# A nanobody at the strand and helix of a DUF1292 protein

The starting design was a nanobody that sat across a strand and a helix of its target, a DUF1292 domain-containing protein from Eubacteriales. All structures and outcomes were computed, and none was confirmed by experiment.

Target sequence: MDGGIVMEHNPLMSFNDGLEITYSDLKHNNGEDYIILYFEKPNGKESGFNSAKLKYPGNTFSEVNGFNESEMEELMKHAAKTAPLALEFSKEDSVAEV

Starting nanobody: QVQLVESGGGSVQAGGSLRLSCAASGYSLKDHIVAWFRQAPGKGDERVAVIDVEDNATNYADSVKGRFTISQDNAKNTVYLQMNSLKPEDTALYYCASYYTDYSGNLSSNWGQGTQVTVSS

Numbering runs sequentially along each chain, not by an antibody scheme. The nanobody's CDR2 loop followed the target strand from Pro11 to Phe15, while CDR3 covered Pro84, Leu85, Glu88 and Phe89 on the helix. Binder Ile33 lay between the two, and binder Asp52 and Glu54 formed salt bridges with target Lys81. Each trial made mutations in the parent sequence, the best nanobody so far, and was compared with it.

## The rim and the helix face

In the first trial, aspartate 55 to methionine and glycine 105 to methionine were predicted to improve binding. Binder Met55 lay against target Phe15, as the aspartate had. Gly105 had only grazed the target, whereas Met105 reached its Tyr56, Asn59, Ala80 and Pro84. Filling this largely nonpolar patch probably helped, though neither mutation was tested alone. Both entered the parent sequence.

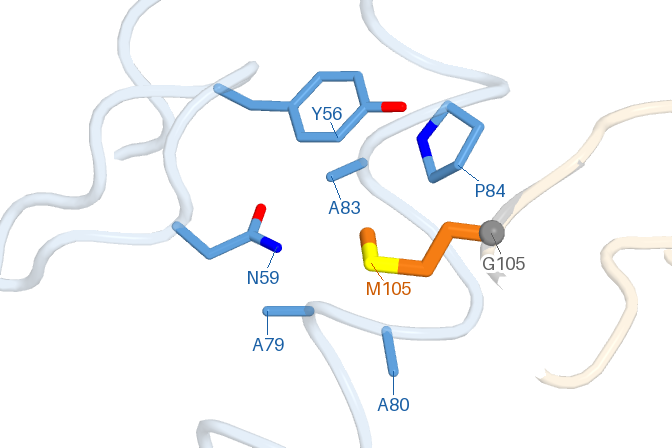
Glycine 105 to methionine near target Tyr56, Asn59, Ala80 and Pro84, with the old side chain gray, the new one orange and target residues blue. Here and below, any dashes link polar atoms that lie close in one sampled model; the description keeps to bonds found in a majority of the models.

For the variant with asparagine 59 to leucine and leucine 107 to valine, the predicted strength of binding shrank sharply. Binder position 59 still met target Pro11 and Leu12, but Val107 kept Pro84 while losing Leu85 and Glu88, and binder Thr101 lost its hydrogen bond to the target's Lys81 backbone. Valine may have been too short to span the helix face.

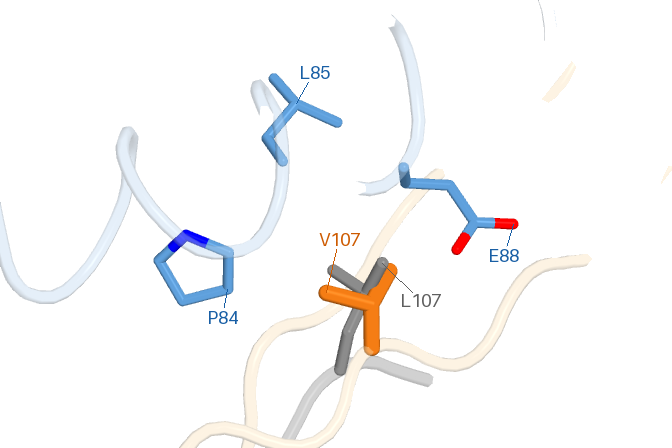
Leucine 107 to valine beside target Pro84, Leu85 and Glu88.

Valine 50 to glutamate with leucine 107 to phenylalanine greatly weakened computed affinity for the target. Glu50 exchanged target Phe89 for Met13, Phe107 missed Leu85, and binder Arg47 lost its salt bridges to target Glu92 and Asp93. A carboxylate among nonpolar residues was probably costly, and the rigid ring may have fitted poorly.

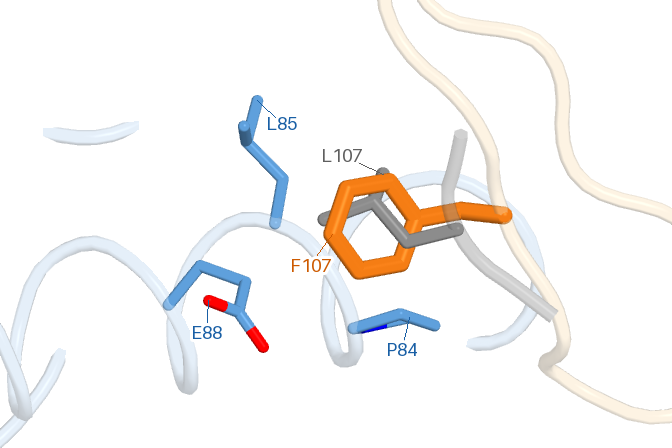
Leucine 107 to phenylalanine beside target Pro84, Leu85 and Glu88.

## The strand and the Lys81 backbone

Alanine 57 to methionine and threonine 101 to glutamate were predicted to weaken binding substantially. Met57 kept the alanine's partners, target Met13 and Phe15. Glu101 touched Pro84 but lost both packing and the backbone hydrogen bond at Lys81. Unlike threonine's hydroxyl, a carboxylate cannot donate to a backbone carbonyl, which may explain the decline.

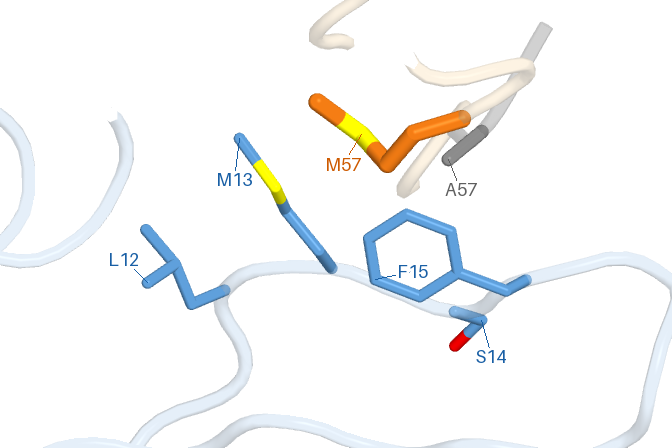
Alanine 57 to methionine along target Leu12 to Phe15.

With valine 50 to leucine and threonine 101 to asparagine, the modelled strength of binding fell. Leu50 added target Met13 to Phe89. Asn101 hydrogen-bonded to the backbone of Ala80 instead of Lys81, and binder Met105 lost Ala80 and Pro84. The shifted bond may have unsettled CDR3.

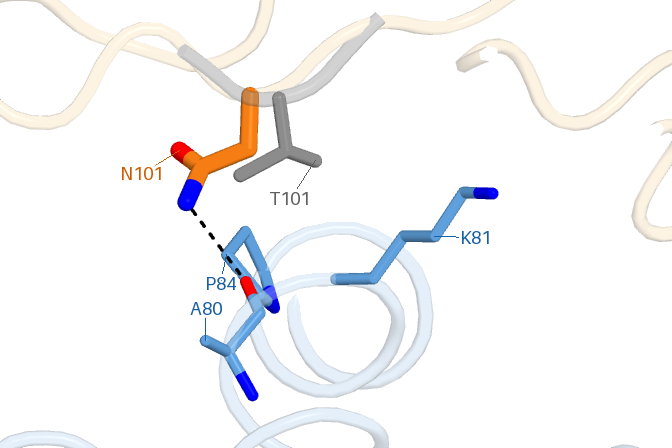
Threonine 101 to asparagine near target Ala80, Lys81 and Pro84.

Valine 50 to methionine with asparagine 56 to glutamate improved predicted affinity for the target. Met50 retained target Phe89 and also reached Leu12 and Met13, so its long, flexible side chain linked helix to strand. Asn56 had scarcely met target Asn16, whereas Glu56 rested against it and made a backbone-to-backbone hydrogen bond. Binder Met55 also gained target His78 and Lys81. These additions apparently outweighed losses that included binder Arg47's salt bridge to Glu92. Both mutations joined the parent sequence.

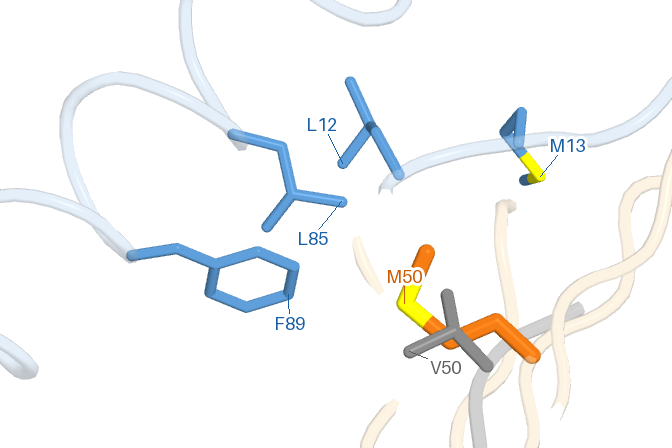
Valine 50 to methionine among target Leu12, Met13, Leu85 and Phe89.

Alanine 57 to tyrosine and threonine 58 to asparagine were predicted to weaken binding greatly. Tyr57 gained hydrogen bonds to the target backbone at Leu12 and Ser14, but Asn58 lost the threonine's backbone pairing with Ser14, and binder Arg47 let go of target Tyr23 and Asp93. The new bonds may have come at the cost of close strand pairing.

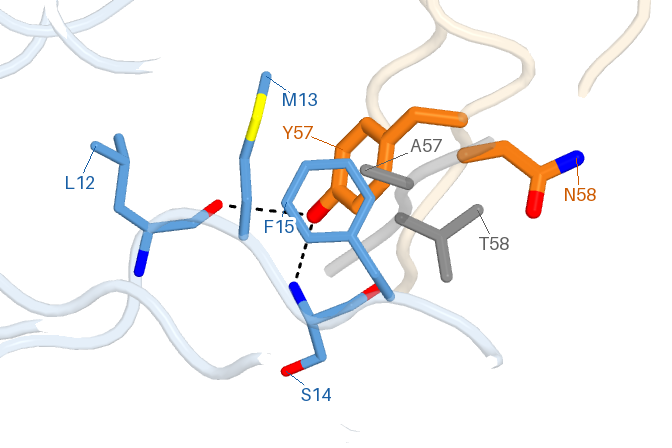
Alanine 57 to tyrosine and threonine 58 to asparagine along target Leu12 to Phe15.

For alanine 57 to serine with threonine 101 to aspartate, the computed strength of binding dropped steeply. Ser57 still met target Met13 and Phe15. Asp101, like the earlier glutamate, lost Lys81, and binder Met105 slipped off Ala80 and Pro84. This again suggested that an acid could not replace the threonine.

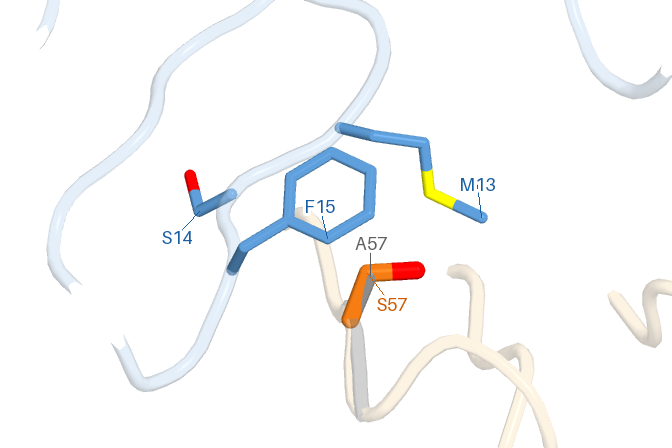
Alanine 57 to serine beside target Met13, Ser14 and Phe15.

## The nonpolar center

Glutamate 54 to tyrosine with tyrosine 99 to asparagine severely reduced predicted affinity. The mutations removed a salt-bridge partner of target Lys81 and an aromatic ring that had covered Leu85 and Phe89. The variant could not be placed reliably on the target, so its contacts were unknown.

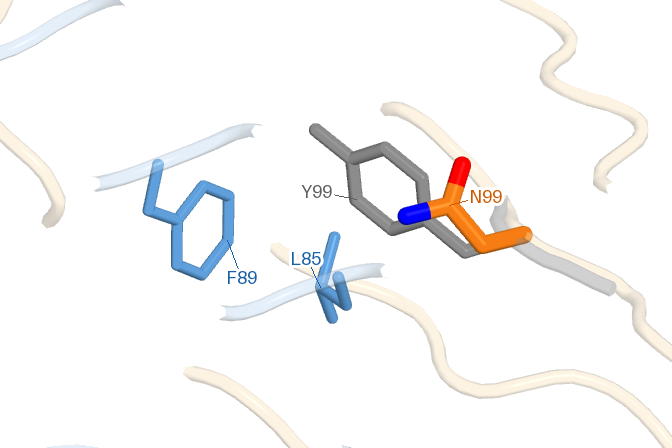
Tyrosine 99 to asparagine near target Leu85 and Phe89, with the variant laid onto the earlier design's pose.

Methionine 50 to glycine and alanine 57 to valine were predicted to weaken binding markedly. Gly50 made no lasting contact, probably leaving a cavity beside target Leu12, Met13 and Phe89. Val57 added Ser14 to the alanine's contacts, but binder Glu54 lost its salt bridge to Lys81, and Glu56 its backbone bond to Asn16.

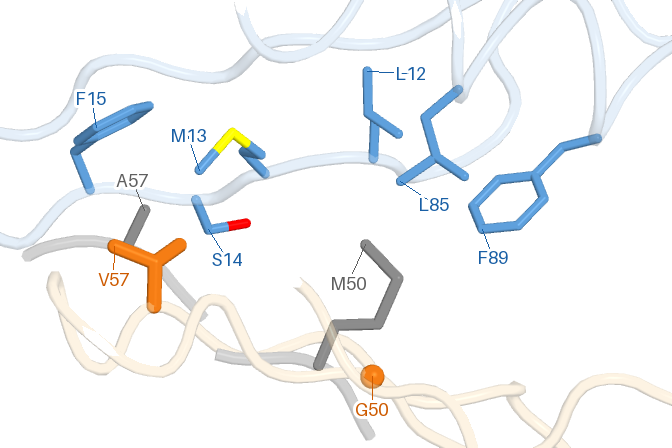
Methionine 50 to glycine and alanine 57 to valine near target Leu12 to Phe15, Leu85 and Phe89.

With isoleucine 33 to leucine and asparagine 59 to tyrosine, the predicted strength of binding stayed about the same. Leu33, an isomer of the original residue, kept target Met13 and Leu85, while Tyr59 added Pro11 to Leu12. Both positions seemed to have some latitude, but the parent sequence was retained.

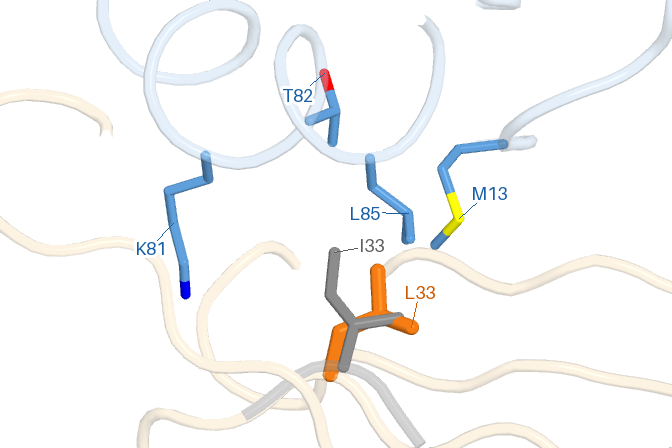
Isoleucine 33 to leucine among target Met13, Lys81, Thr82 and Leu85.

## CDR3 and its neighbors on the helix

Glutamate 56 to aspartate with leucine 107 to valine weakened modelled affinity for the target. Asp56 preserved the backbone bond to target Asn16 and added a further hydrogen bond to it. Val107 held Pro84 and Leu85 but fell short of Glu88, making its reduced reach the likelier cause.

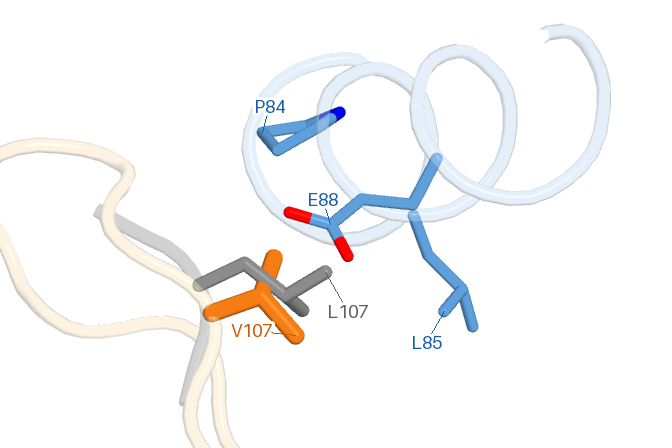
Leucine 107 to valine against target Pro84, Leu85 and Glu88.

Isoleucine 33 to leucine and leucine 107 to threonine were predicted to weaken binding greatly. Leu33 again kept its partners, whereas Thr107 only brushed target Pro84 and Leu85. Since Leu33 had appeared tolerated, the short, polar threonine was probably responsible.

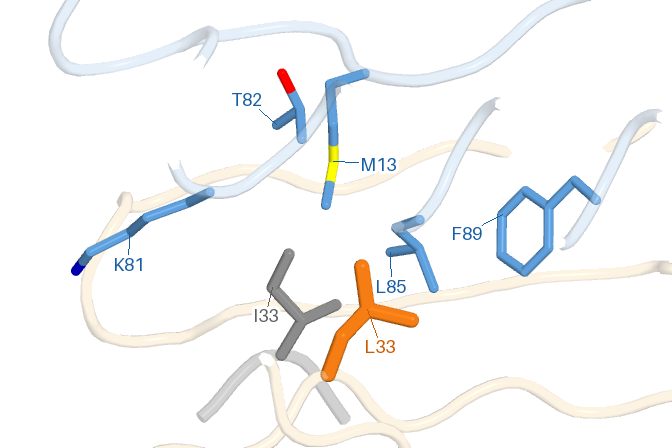
Isoleucine 33 to leucine near target Met13, Lys81, Thr82, Leu85 and Phe89.

For isoleucine 33 to leucine with tyrosine 99 to asparagine, the computed strength of binding shrank drastically. No trustworthy arrangement emerged from which to read contacts. Both Asn99 variants had now behaved this way, suggesting that a small amide could not replace the ring over target Leu85 and Phe89.

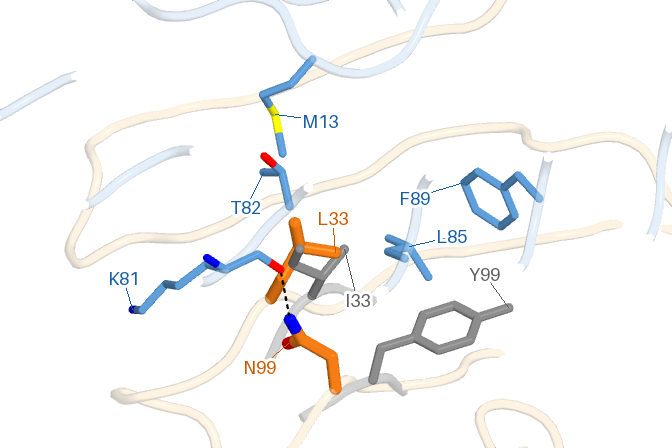
Isoleucine 33 to leucine and tyrosine 99 to asparagine near target Met13, Leu85 and Phe89.

Tyrosine 99 to leucine with threonine 101 to leucine sharply lowered predicted affinity. Leu99 kept target Leu85 but lost Phe89, while Leu101 kept Pro84 but lost Lys81 and its hydrogen bond. Nonpolar character alone apparently could not stand in for the ring and the hydroxyl.

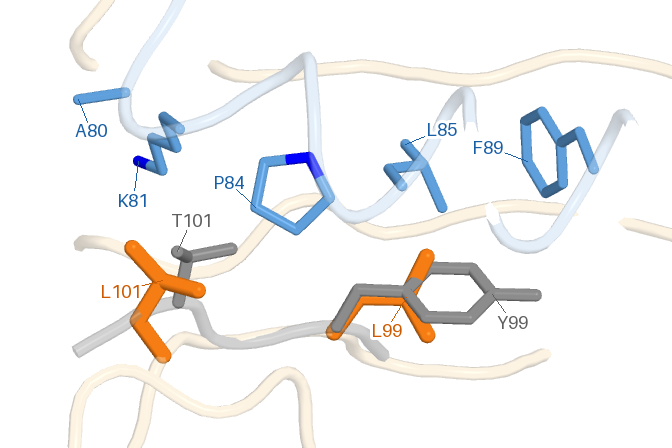
Tyrosine 99 to leucine and threonine 101 to leucine along target Ala80, Lys81, Pro84, Leu85 and Phe89.

Threonine 101 to arginine and leucine 107 to lysine were predicted to weaken binding substantially. Arg101 touched target Lys81 without the backbone bond, and binder Asp52 lost its salt bridge there. Lys107 paired with target Glu88 but left Pro84 and Leu85. An exposed ion pair was probably poor compensation for that nonpolar packing.

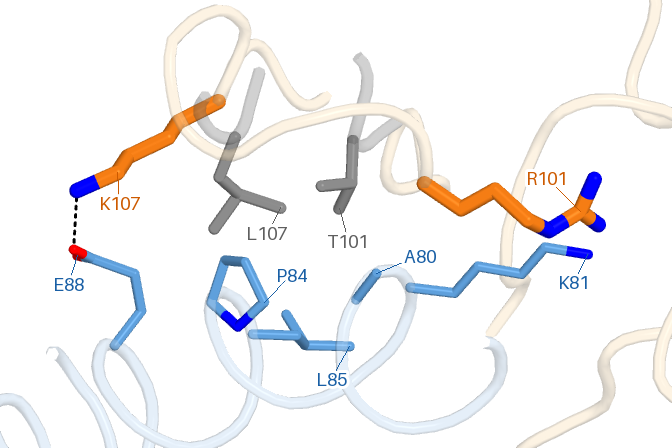
Threonine 101 to arginine and leucine 107 to lysine near target Lys81, Pro84, Leu85 and Glu88.

With methionine 55 to valine and leucine 107 to tyrosine, the modelled strength of binding fell steeply. Val55 retained target Phe15 but no longer reached His78, Lys81 or Thr82. Tyr107 lost Pro84, as did binder Met105. Either the shorter side chain or the bulkier ring could have been responsible.

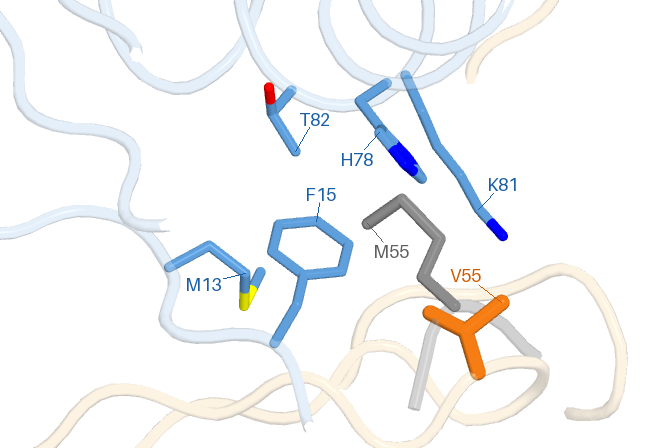
Methionine 55 to valine among target Met13, Phe15, His78, Lys81 and Thr82.

Tyrosine 99 to leucine with leucine 107 to methionine greatly weakened predicted affinity for the target. Met107 preserved the contacts with target Pro84, Leu85 and Glu88, while Leu99 again missed Phe89. The loss of aromatic packing was thus the likelier explanation.

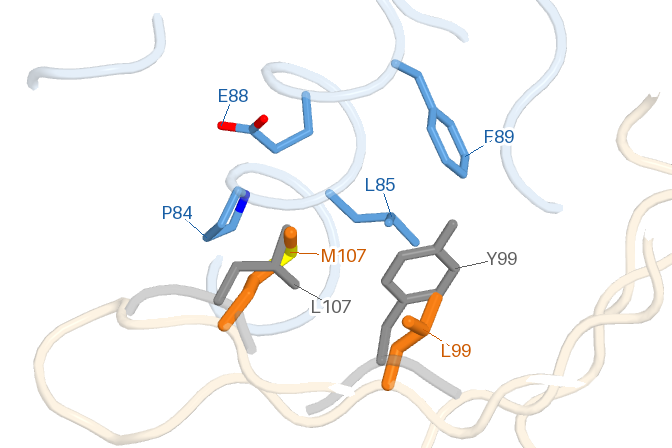
Tyrosine 99 to leucine and leucine 107 to methionine beside target Pro84, Leu85, Glu88 and Phe89.

## The interface as a whole

The best design came from the sixth trial and carried Met50, Met55, Glu56 and Met105. It was predicted to bind better than the starting nanobody, with a confidently modelled interface.

Final nanobody: QVQLVESGGGSVQAGGSLRLSCAASGYSLKDHIVAWFRQAPGKGDERVAMIDVEMEATNYADSVKGRFTISQDNAKNTVYLQMNSLKPEDTALYYCASYYTDYSMNLSSNWGQGTQVTVSS

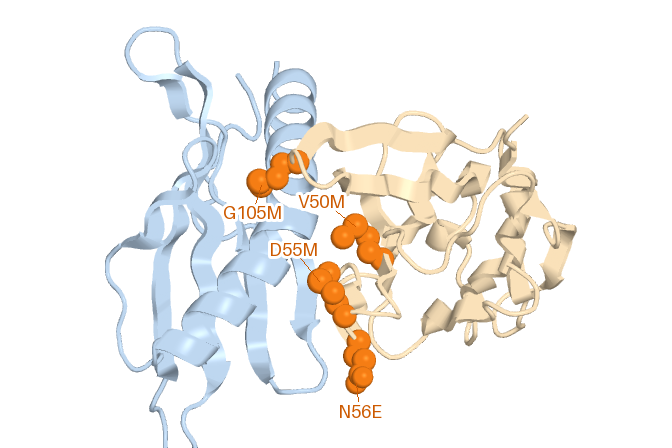
The final complex, with the target pale blue, the binder pale orange and side chains that differ from the start as orange spheres.

The predictions favored long nonpolar side chains where the binder could span target surfaces: Met50 from Leu12 and Met13 to Phe89, Met55 from Phe15 to the helix, and Met105 from Tyr56 to Pro84. On the helix they favored an aromatic ring at binder position 99, leucine at 107, and threonine at 101 bonded to the target's Lys81 backbone. Binder Asp52 and Glu54 complemented that lysine's charge. Along the strand, the favored design kept a small Ala57 and backbone bonds from Thr58 and Glu56 to target Ser14 and Asn16, while binder positions 33 and 59 seemed more permissive.

Because mutations came in pairs, individual effects remained inferences. With that caution, the predictions argued against charge or a cavity at binder position 50, loss of the ring at 99, replacement of Ala57 or Thr101, and short, polar or aromatic residues at 107.